Designing a nanobody against an avidin-family protein

The target is an avidin-family protein from Legionella wadsworthii: MKKYLFVIALFAGSSVFAQSNKSINIEGDYNCTGTEHDTKAKFTCDESIKKTGETYAFTAKCNDGTSFTGTGIYDLKQHQLSIAFRNNRNMEEIGISVKSMRQDGQMIGKWTNLDKSTIGHTTCIKQKT

The starting nanobody, numbered sequentially rather than by an antibody scheme: EVQLQASGGGLVQAGGSLRLSCAASGSDVLFSITAWYRQSPGKERELVAKSAGKSITYADSVKGRFTISNDAAKNTVDLQMNSLKPEDTAVYYCNADVADVDDPEFEPQNVWGQGTQVTVSS

Predicted starting complex, target first:
Amino acid sequence: MKKYLFVIALFAGSSVFAQSNKSINIEGDYNCTGTEHDTKAKFTCDESIKKTGETYAFTAKCNDGTSFTGTGIYDLKQHQLSIAFRNNRNMEEIGISVKSMRQDGQMIGKWTNLDKSTIGHTTCIKQKT
Amino acid sequence: EVQLQASGGGLVQAGGSLRLSCAASGSDVLFSITAWYRQSPGKERELVAKSAGKSITYADSVKGRFTISNDAAKNTVDLQMNSLKPEDTAVYYCNADVADVDDPEFEPQNVWGQGTQVTVSS
């Protein structure tokens, strides 16, 4: 039944190592706005990212009452978090997201659902606790 | 290329109100961090209001009088200005991170709007 999770890694455009490997703590709560992959309708979600070992736990609660859980892998060289997630109340609604961490603390993301050919977007701002 | 346009300025008596709006031209966009700045003659441009997620910051001189908000129906960033004073006279500029929702590269860019003059007479 639960046969496959797909993680997409995107390449950053540079292979040249300017190797100030600044430690960026991506854990936290984020306020996100985004677009649906098909209709481009706008939405908001409160998202959480927490390190649970070598991977990160992802949760989202969105303005339409839906919620999602997922697992992410962070690529230090590309500053990207790749997430597989699912709707907590519709286990067949599975998606992927790739979020790029900007130096200003925003995460900029692309996402889609399994078996879809269109891409939605997100922008996320880390909240102070 | 996305451009921002600020509007809603004008001449108003002290104690009055104005609502400024900032809209993207040409495309549907996603706004992220948004801000309003102002500049009076002979002074440096100063931050008036900034919205980042649920965090909102105001200059001390405008707290309680000005409100920054997003208008989802109009897809604008607004500045409601109440209890205006002569010292609020300035050119007001919006600044935002915007991304074109139809651009497959979807890279937010920081963009400034053209200024809109606000003049408060005593």
């Amino acid at each position: 039944m639960k046969k496959y999770l797909f993680v997409i890694a995107l390449f950053a455009g540079s292979s040249v190592f300017a190797q100030s490997n600044k430690s960026i703590n991506i854990e936290g709560d984020y306020n996100c706005t985004g677009t649906e992959h098909d209709t481009k309708a706008k939405f908001t979600c409160d998202e959480s990212i927490k390190k649970t070992g070598e991977t990160y736990a992802f949760t989202a609660k969105c303005n339409d009452g839906t919620s999602f859980t997922g697992t992410g892998i962070y690529d230090l060289k590309q500053h990207q978090l790749s997430i597989a997630f699912r709707n907590n109340r519709n286990m067949e609604e599975i998606g992927i997201s790739v979020k790029s961490m900007r130096q200003d603390g925003q995460m900029i993301g692309k996402w889609t659902n399994l078996d879809k050919s269109t891409i939605g977007h997100t922008t996320c701002i880390k909240q102070k606790t | 290329e996305v451009q921002l346009q600020a509007s809603g300025g004008g001449l108003v008596q002290a104690g009055g109100s104005l609502r400024l709006s900032c809209a993207a031209s040409g495309s549907d966009v996603l706004f992220s961090i948004t801000a309003w700045y102002r500049q009076s003659p002979g002074k440096e441009r100063e931050l008036v209001a900034k919205s980042a997620g649920k965090s909102i910051t105001y200059a001390d001189s405008v707290k309680g009088r000005f409100t920054i908000s997003n208008d989802a129906a109009k897809n604008t960033v607004d500045l409601q200005m109440n209890s205006l004073k002569p010292e609020d006279t300035a050119v007001y500029y919006c600044n935002a991170d915007v991304a074109d929702v139809d651009d497959p590269e979807f890279e937010p860019q920081n963009v400034w709007g053209q200024g809109t003059q606000v003049t408060v007479s005593s």

All structures and binding changes here are computed predictions, and none has been confirmed by measurement.

1. What is the expected effect of I33L, given that the binder's Ile33, in CDR1, rests against the target's Gln106 and Ile125? It is expected to have essentially no effect on binding. Leucine touches the same residues, which suggests that either branched hydrophobic side chain suits this spot. The starting design remains the reference, the best design so far, on which each variant is built.

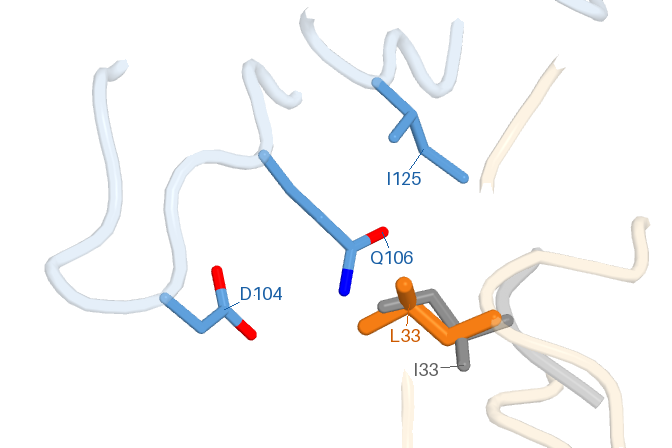
I33L near the target's Asp104, Gln106 and Ile125, with the old side chain gray, the new one orange and target residues blue. Here and below, any dashes link polar atoms that lie close in one sampled model; only those that persist from model to model count as bonds in the text.

2. The binder's Lys54, in CDR2, forms a salt bridge with the target's Asp46 and a backbone hydrogen bond to its Gln127, while Glu105, in CDR3, has no lasting contact. Does K54R/E105R leave binding increased, decreased or unchanged? Predicted binding is increased, and this variant becomes the reference. Arg54 keeps both interactions, and Arg105 finds no steady partner. Arginine's broad charged group may pair better with the aspartate, but the two mutations come together, so neither can take the credit.

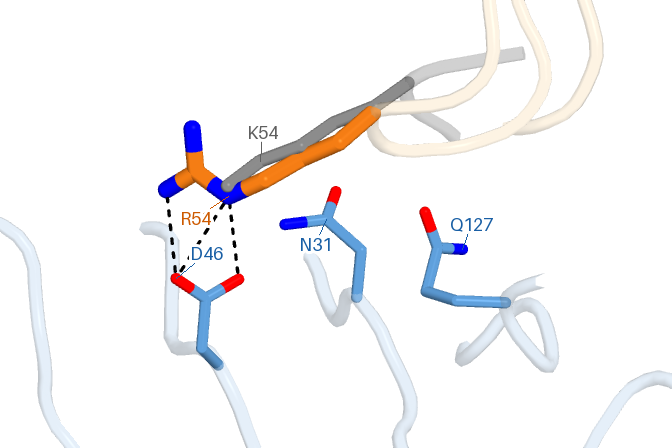
K54R beside the target's Asn31, Asp46 and Gln127.

3. R54S puts serine in place of the arginine that links to the target's Asp46 and Gln127. Is the target held more firmly than by the reference? No, the prediction is far less firmly, and no reliable bound arrangement emerges. Serine is short and uncharged, so loss of the salt bridge is the likely cause.

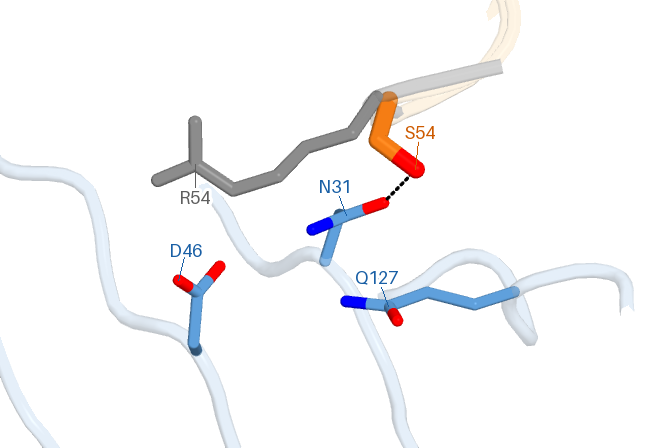
R54S with the target's Asn31, Asp46 and Gln127.

4. In CDR3, Asp97 hydrogen-bonds to the target's Gln106 but lies near the like charge of the target's Asp104. Is D97N an upgrade or a downgrade? It is a large predicted downgrade, with no dependable model of the complex. Removing a repulsion sounds helpful, but asparagine also trades a hydrogen-bond acceptor for a donor, which may disturb the local bonding. Asp97 stays.

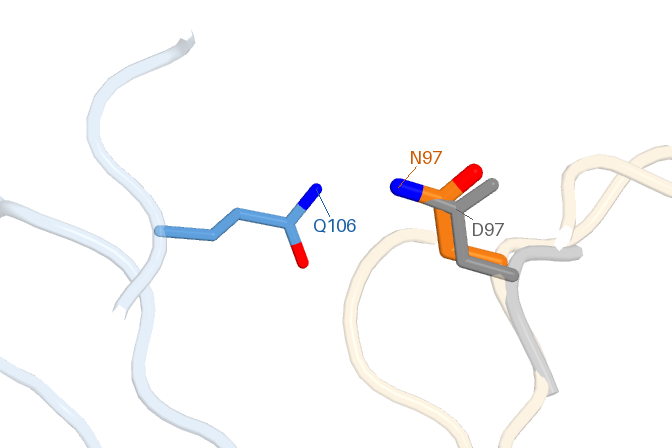
D97N next to the target's Gln106.

5. Leu30, in CDR1, lies against the target's Thr33, Gly34, Thr35 and Lys42. Is the L30Q variant a tighter or a looser binder than the reference? It is computed to be far looser, and its placement on the target is uncertain. Leucine probably covers nonpolar parts of these strands, where a polar amide would give up water without adequate compensation.

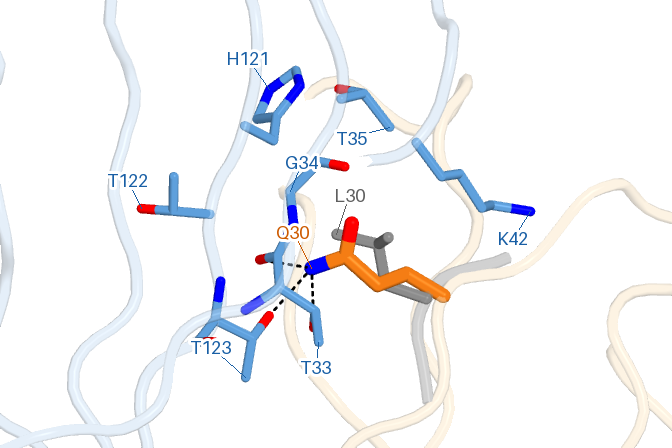
L30Q among the target's Thr33, Gly34, Thr35, Lys42 and His121 to Thr123.

6. Ala52, in CDR2, only grazes the target's Ile125 and Gln127. What should we expect from A52F? It is expected to diminish binding greatly, and no convincing complex is found. A light contact need not mean spare room, and the phenyl ring is probably too large to fit.

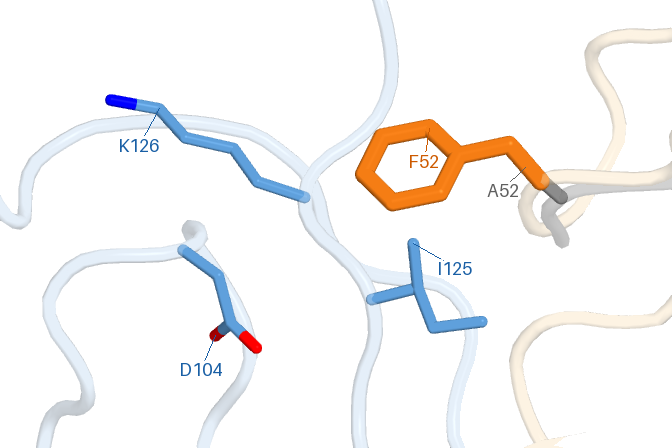
A52F near the target's Asp104, Ile125 and Lys126.

7. R54S/F106L changes both the arginine paired with the target's Asp46 and the CDR3 ring that rests on the target's Ile108, His121 and Thr122. How would you classify the effect on binding? Predicted binding is sharply decreased, with no trustworthy structure to inspect. R54S already does such damage alone, so this variant says little about leucine at binder position 106.

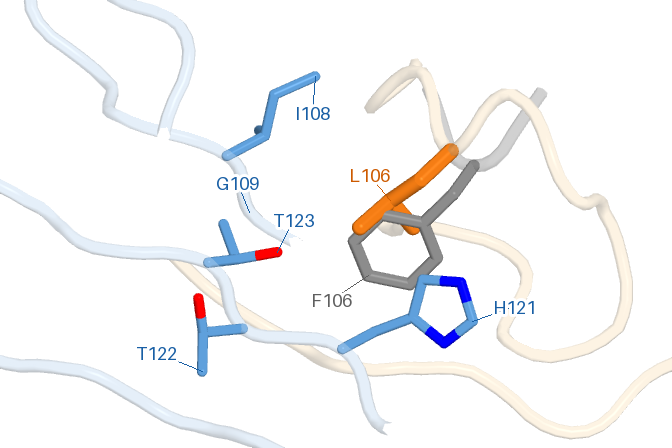
F106L against the target's Ile108, Gly109 and His121 to Thr123.

8. Phe31, in CDR1, makes a backbone hydrogen bond to the target's Thr33, and the binder's Arg54 engages the target's Asp46 and Gln127. Does F31T/R54V grip the target more firmly? No, the modelled grip is much weaker, and the binding geometry is unresolved. Valine cannot form a salt bridge, which fits the serine results, although losing the Phe31 ring may also matter.

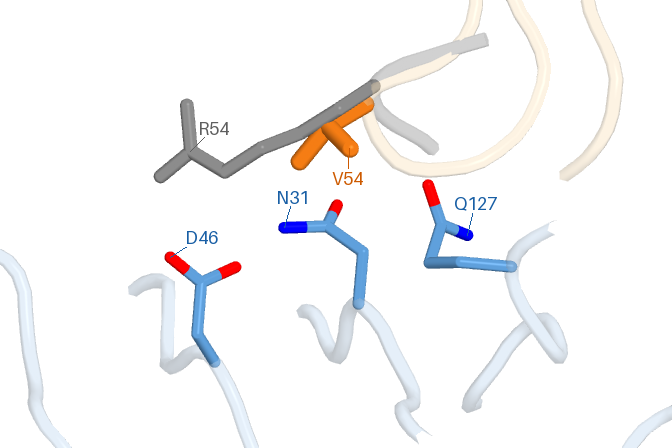
R54V, with the variant laid onto the earlier design's pose, near the target's Asn31, Asp46 and Gln127.

9. Gly53, in CDR2, brushes the target's Asn31, Ile125 and Gln127. Is G53Y a step up or a step down for binding? It is predicted to be a long step down, and the nanobody cannot be placed with confidence. Glycine may let the loop approach the target closely, or adopt a backbone shape that other residues resist.

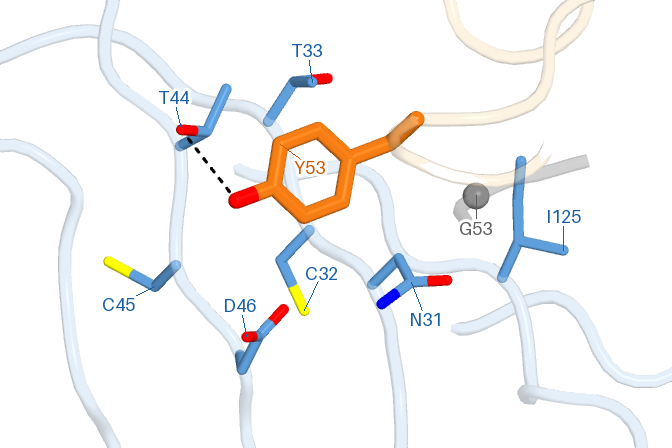
G53Y amid target residues including Asn31, Thr33, Asp46 and Ile125.

10. Ser55, also in CDR2, has only faint contact with the target's Gln127 and Lys128. Does S55D make a tighter or a looser binder? A tighter one is predicted, and it becomes the reference. Asp55 settles against both residues, making a backbone hydrogen bond to Gln127 and a hydrogen bond to the backbone of Lys128. The binder's Ala52 also gains a backbone bond to Gln127. Aspartate seems to secure CDR2 along this target loop, perhaps helped by the nearby positive charge, though no salt bridge appears.

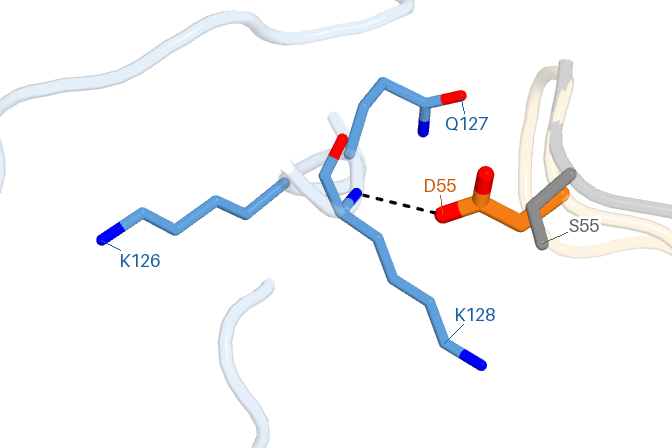
S55D alongside the target's Lys126, Gln127 and Lys128.

11. In the new reference, the binder's Asp97 still bonds to the target's Gln106 and sits near its Asp104. What is the expected effect of D97N now? It is again expected to diminish binding greatly. Asn97 scarcely reaches Gln106, and the binder's Val101 loses contact with the target's Thr35. Aspartate may therefore help position CDR3, a benefit that would outweigh the nearby like charge.

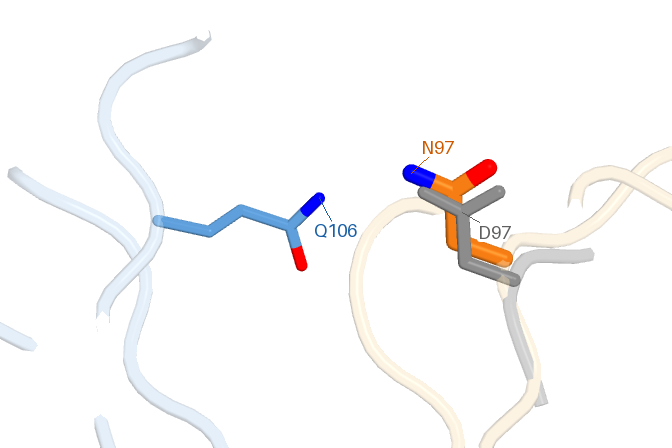
D97N and the target's Gln106.

12. G53S adds a small side chain where the binder's glycine skims the target's Asn31, Ile125 and Gln127. Does binding rise, fall or stay level? Computed binding falls steeply, and no clear docking emerges. Since serine fares as poorly as tyrosine, the position probably needs glycine's flexibility or its lack of a side chain.

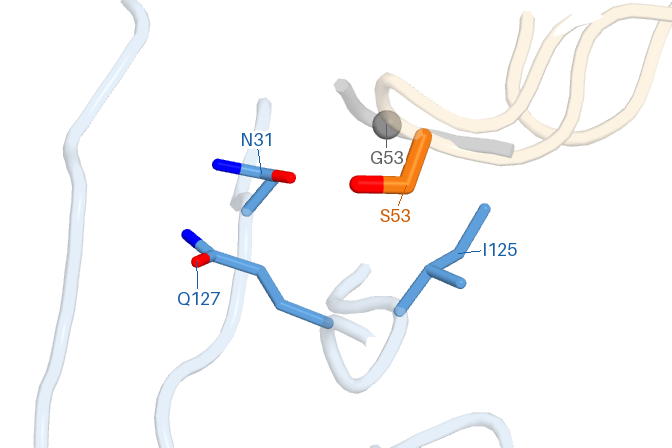
G53S near the target's Asn31, Ile125 and Gln127.

13. D55E/D97Q lengthens two binder residues, the first bonded to the target's Gln127 and Lys128 and the second to its Gln106. Is the target bound more firmly? No, it is predicted to be bound far less firmly. Glu55 touches Lys128 but loses the hydrogen bonds, while Gln97 keeps its bond to Gln106. The binder's Pro108 gains contact with the target's Arg102, but its Ala52 loses the bond to Gln127 and its Val101 leaves the target's Thr35. The longer side chains may shift both loops, and the blame cannot be divided.

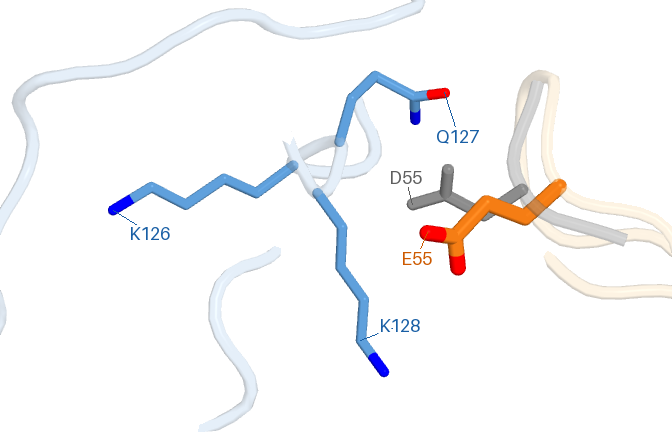
D55E beside the target's Lys126, Gln127 and Lys128.

14. The binder's Ala52 has a backbone bond to the target's Gln127, and Glu107, in CDR3, forms a salt bridge with the target's Arg102. Is A52W/E107F an upgrade or a downgrade? It is a severe downgrade in predicted binding, without a credible bound structure. Tryptophan probably crowds the site as phenylalanine seemed to, and Phe107 cannot keep the salt bridge. Either change could be responsible.

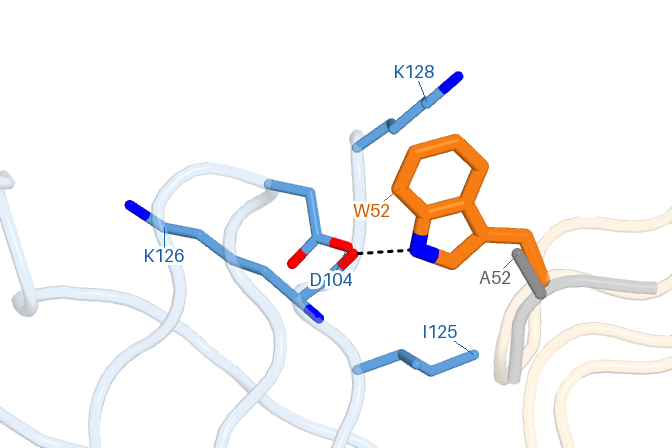
A52W near the target's Asp104, Ile125, Lys126 and Lys128.

15. R54M/D55L puts hydrophobic residues where CDR2 makes polar links to the target's Asp46, Gln127 and Lys128. Is this variant tighter or looser than the reference? It is modelled as far looser, with no well-defined position on the target. These side chains roughly preserve size but offer neither charge nor comparable hydrogen bonding, which suggests that filling the space is not enough. Their separate effects are unknown.

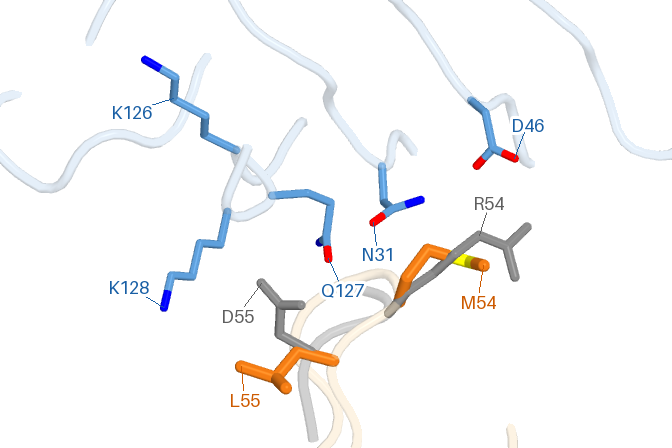
R54M/D55L with the target's Asn31, Asp46 and Lys126 to Lys128.

16. In CDR3, Val98 has no persistent target contact, and Pro108 leans on the target's Ile108. What is the expected effect of V98I/P108L? It is expected to enhance binding, and both mutations are kept. Leu108 spreads across the target's Arg102, Gln106 and Ile108, while Ile98 still lacks a steady partner. The binder's Leu30 gains contact with the target's Thr123 and its Phe31 gains a backbone bond there, while its Phe106 loses touch with that threonine. The binder's Val101 moves from the target's Thr35 to His121. Leucine's wider coverage is a plausible cause, but Ile98 could contribute by reshaping the loop.

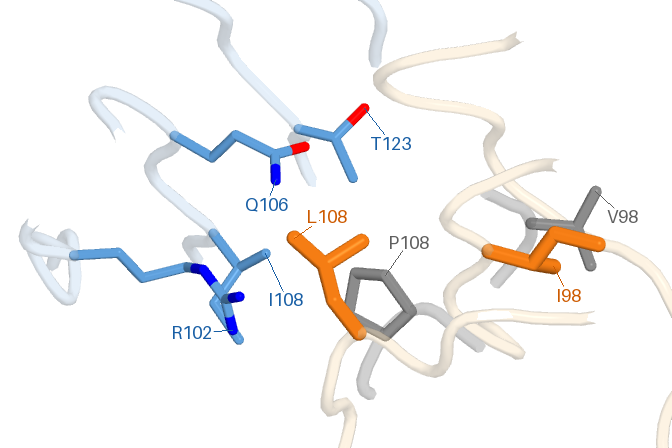
V98I/P108L with the target's Arg102, Gln106, Ile108 and Thr123.

The best design overall carries K54R/S55D/V98I/E105R/P108L and is predicted to bind far better than the start: EVQLQASGGGLVQAGGSLRLSCAASGSDVLFSITAWYRQSPGKERELVAKSAGRDITYADSVKGRFTISNDAAKNTVDLQMNSLKPEDTAVYYCNADIADVDDPRFELQNVWGQGTQVTVSS

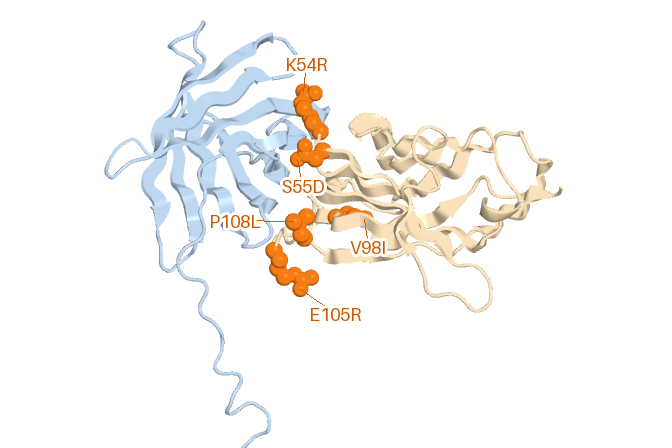
The final complex, with the target pale blue, the binder pale orange and side chains that differ from the start as orange spheres.

What does this target want from a binder? The predictions favor a polar, closely fitted CDR2, with a long positive side chain at 54 for the target's Asp46 and aspartate at 55 for its Gln127 and Lys128. Next to these, they favor a small alanine at 52 and glycine at 53.

Across the target's strands, the predictions favor hydrophobic binder residues: leucine at 30 and either isoleucine or leucine at 33. The best design also covers this surface with Phe106 and Leu108, though neither position is tested alone. The binder's Asp97, bonded to the target's Gln106, is preferred despite a neighboring negative charge. The changes to avoid, by these predictions, are aromatic bulk at 52, a side chain at 53, loss of the positive charge at 54, a polar amide at 30 and neutralizing Asp97.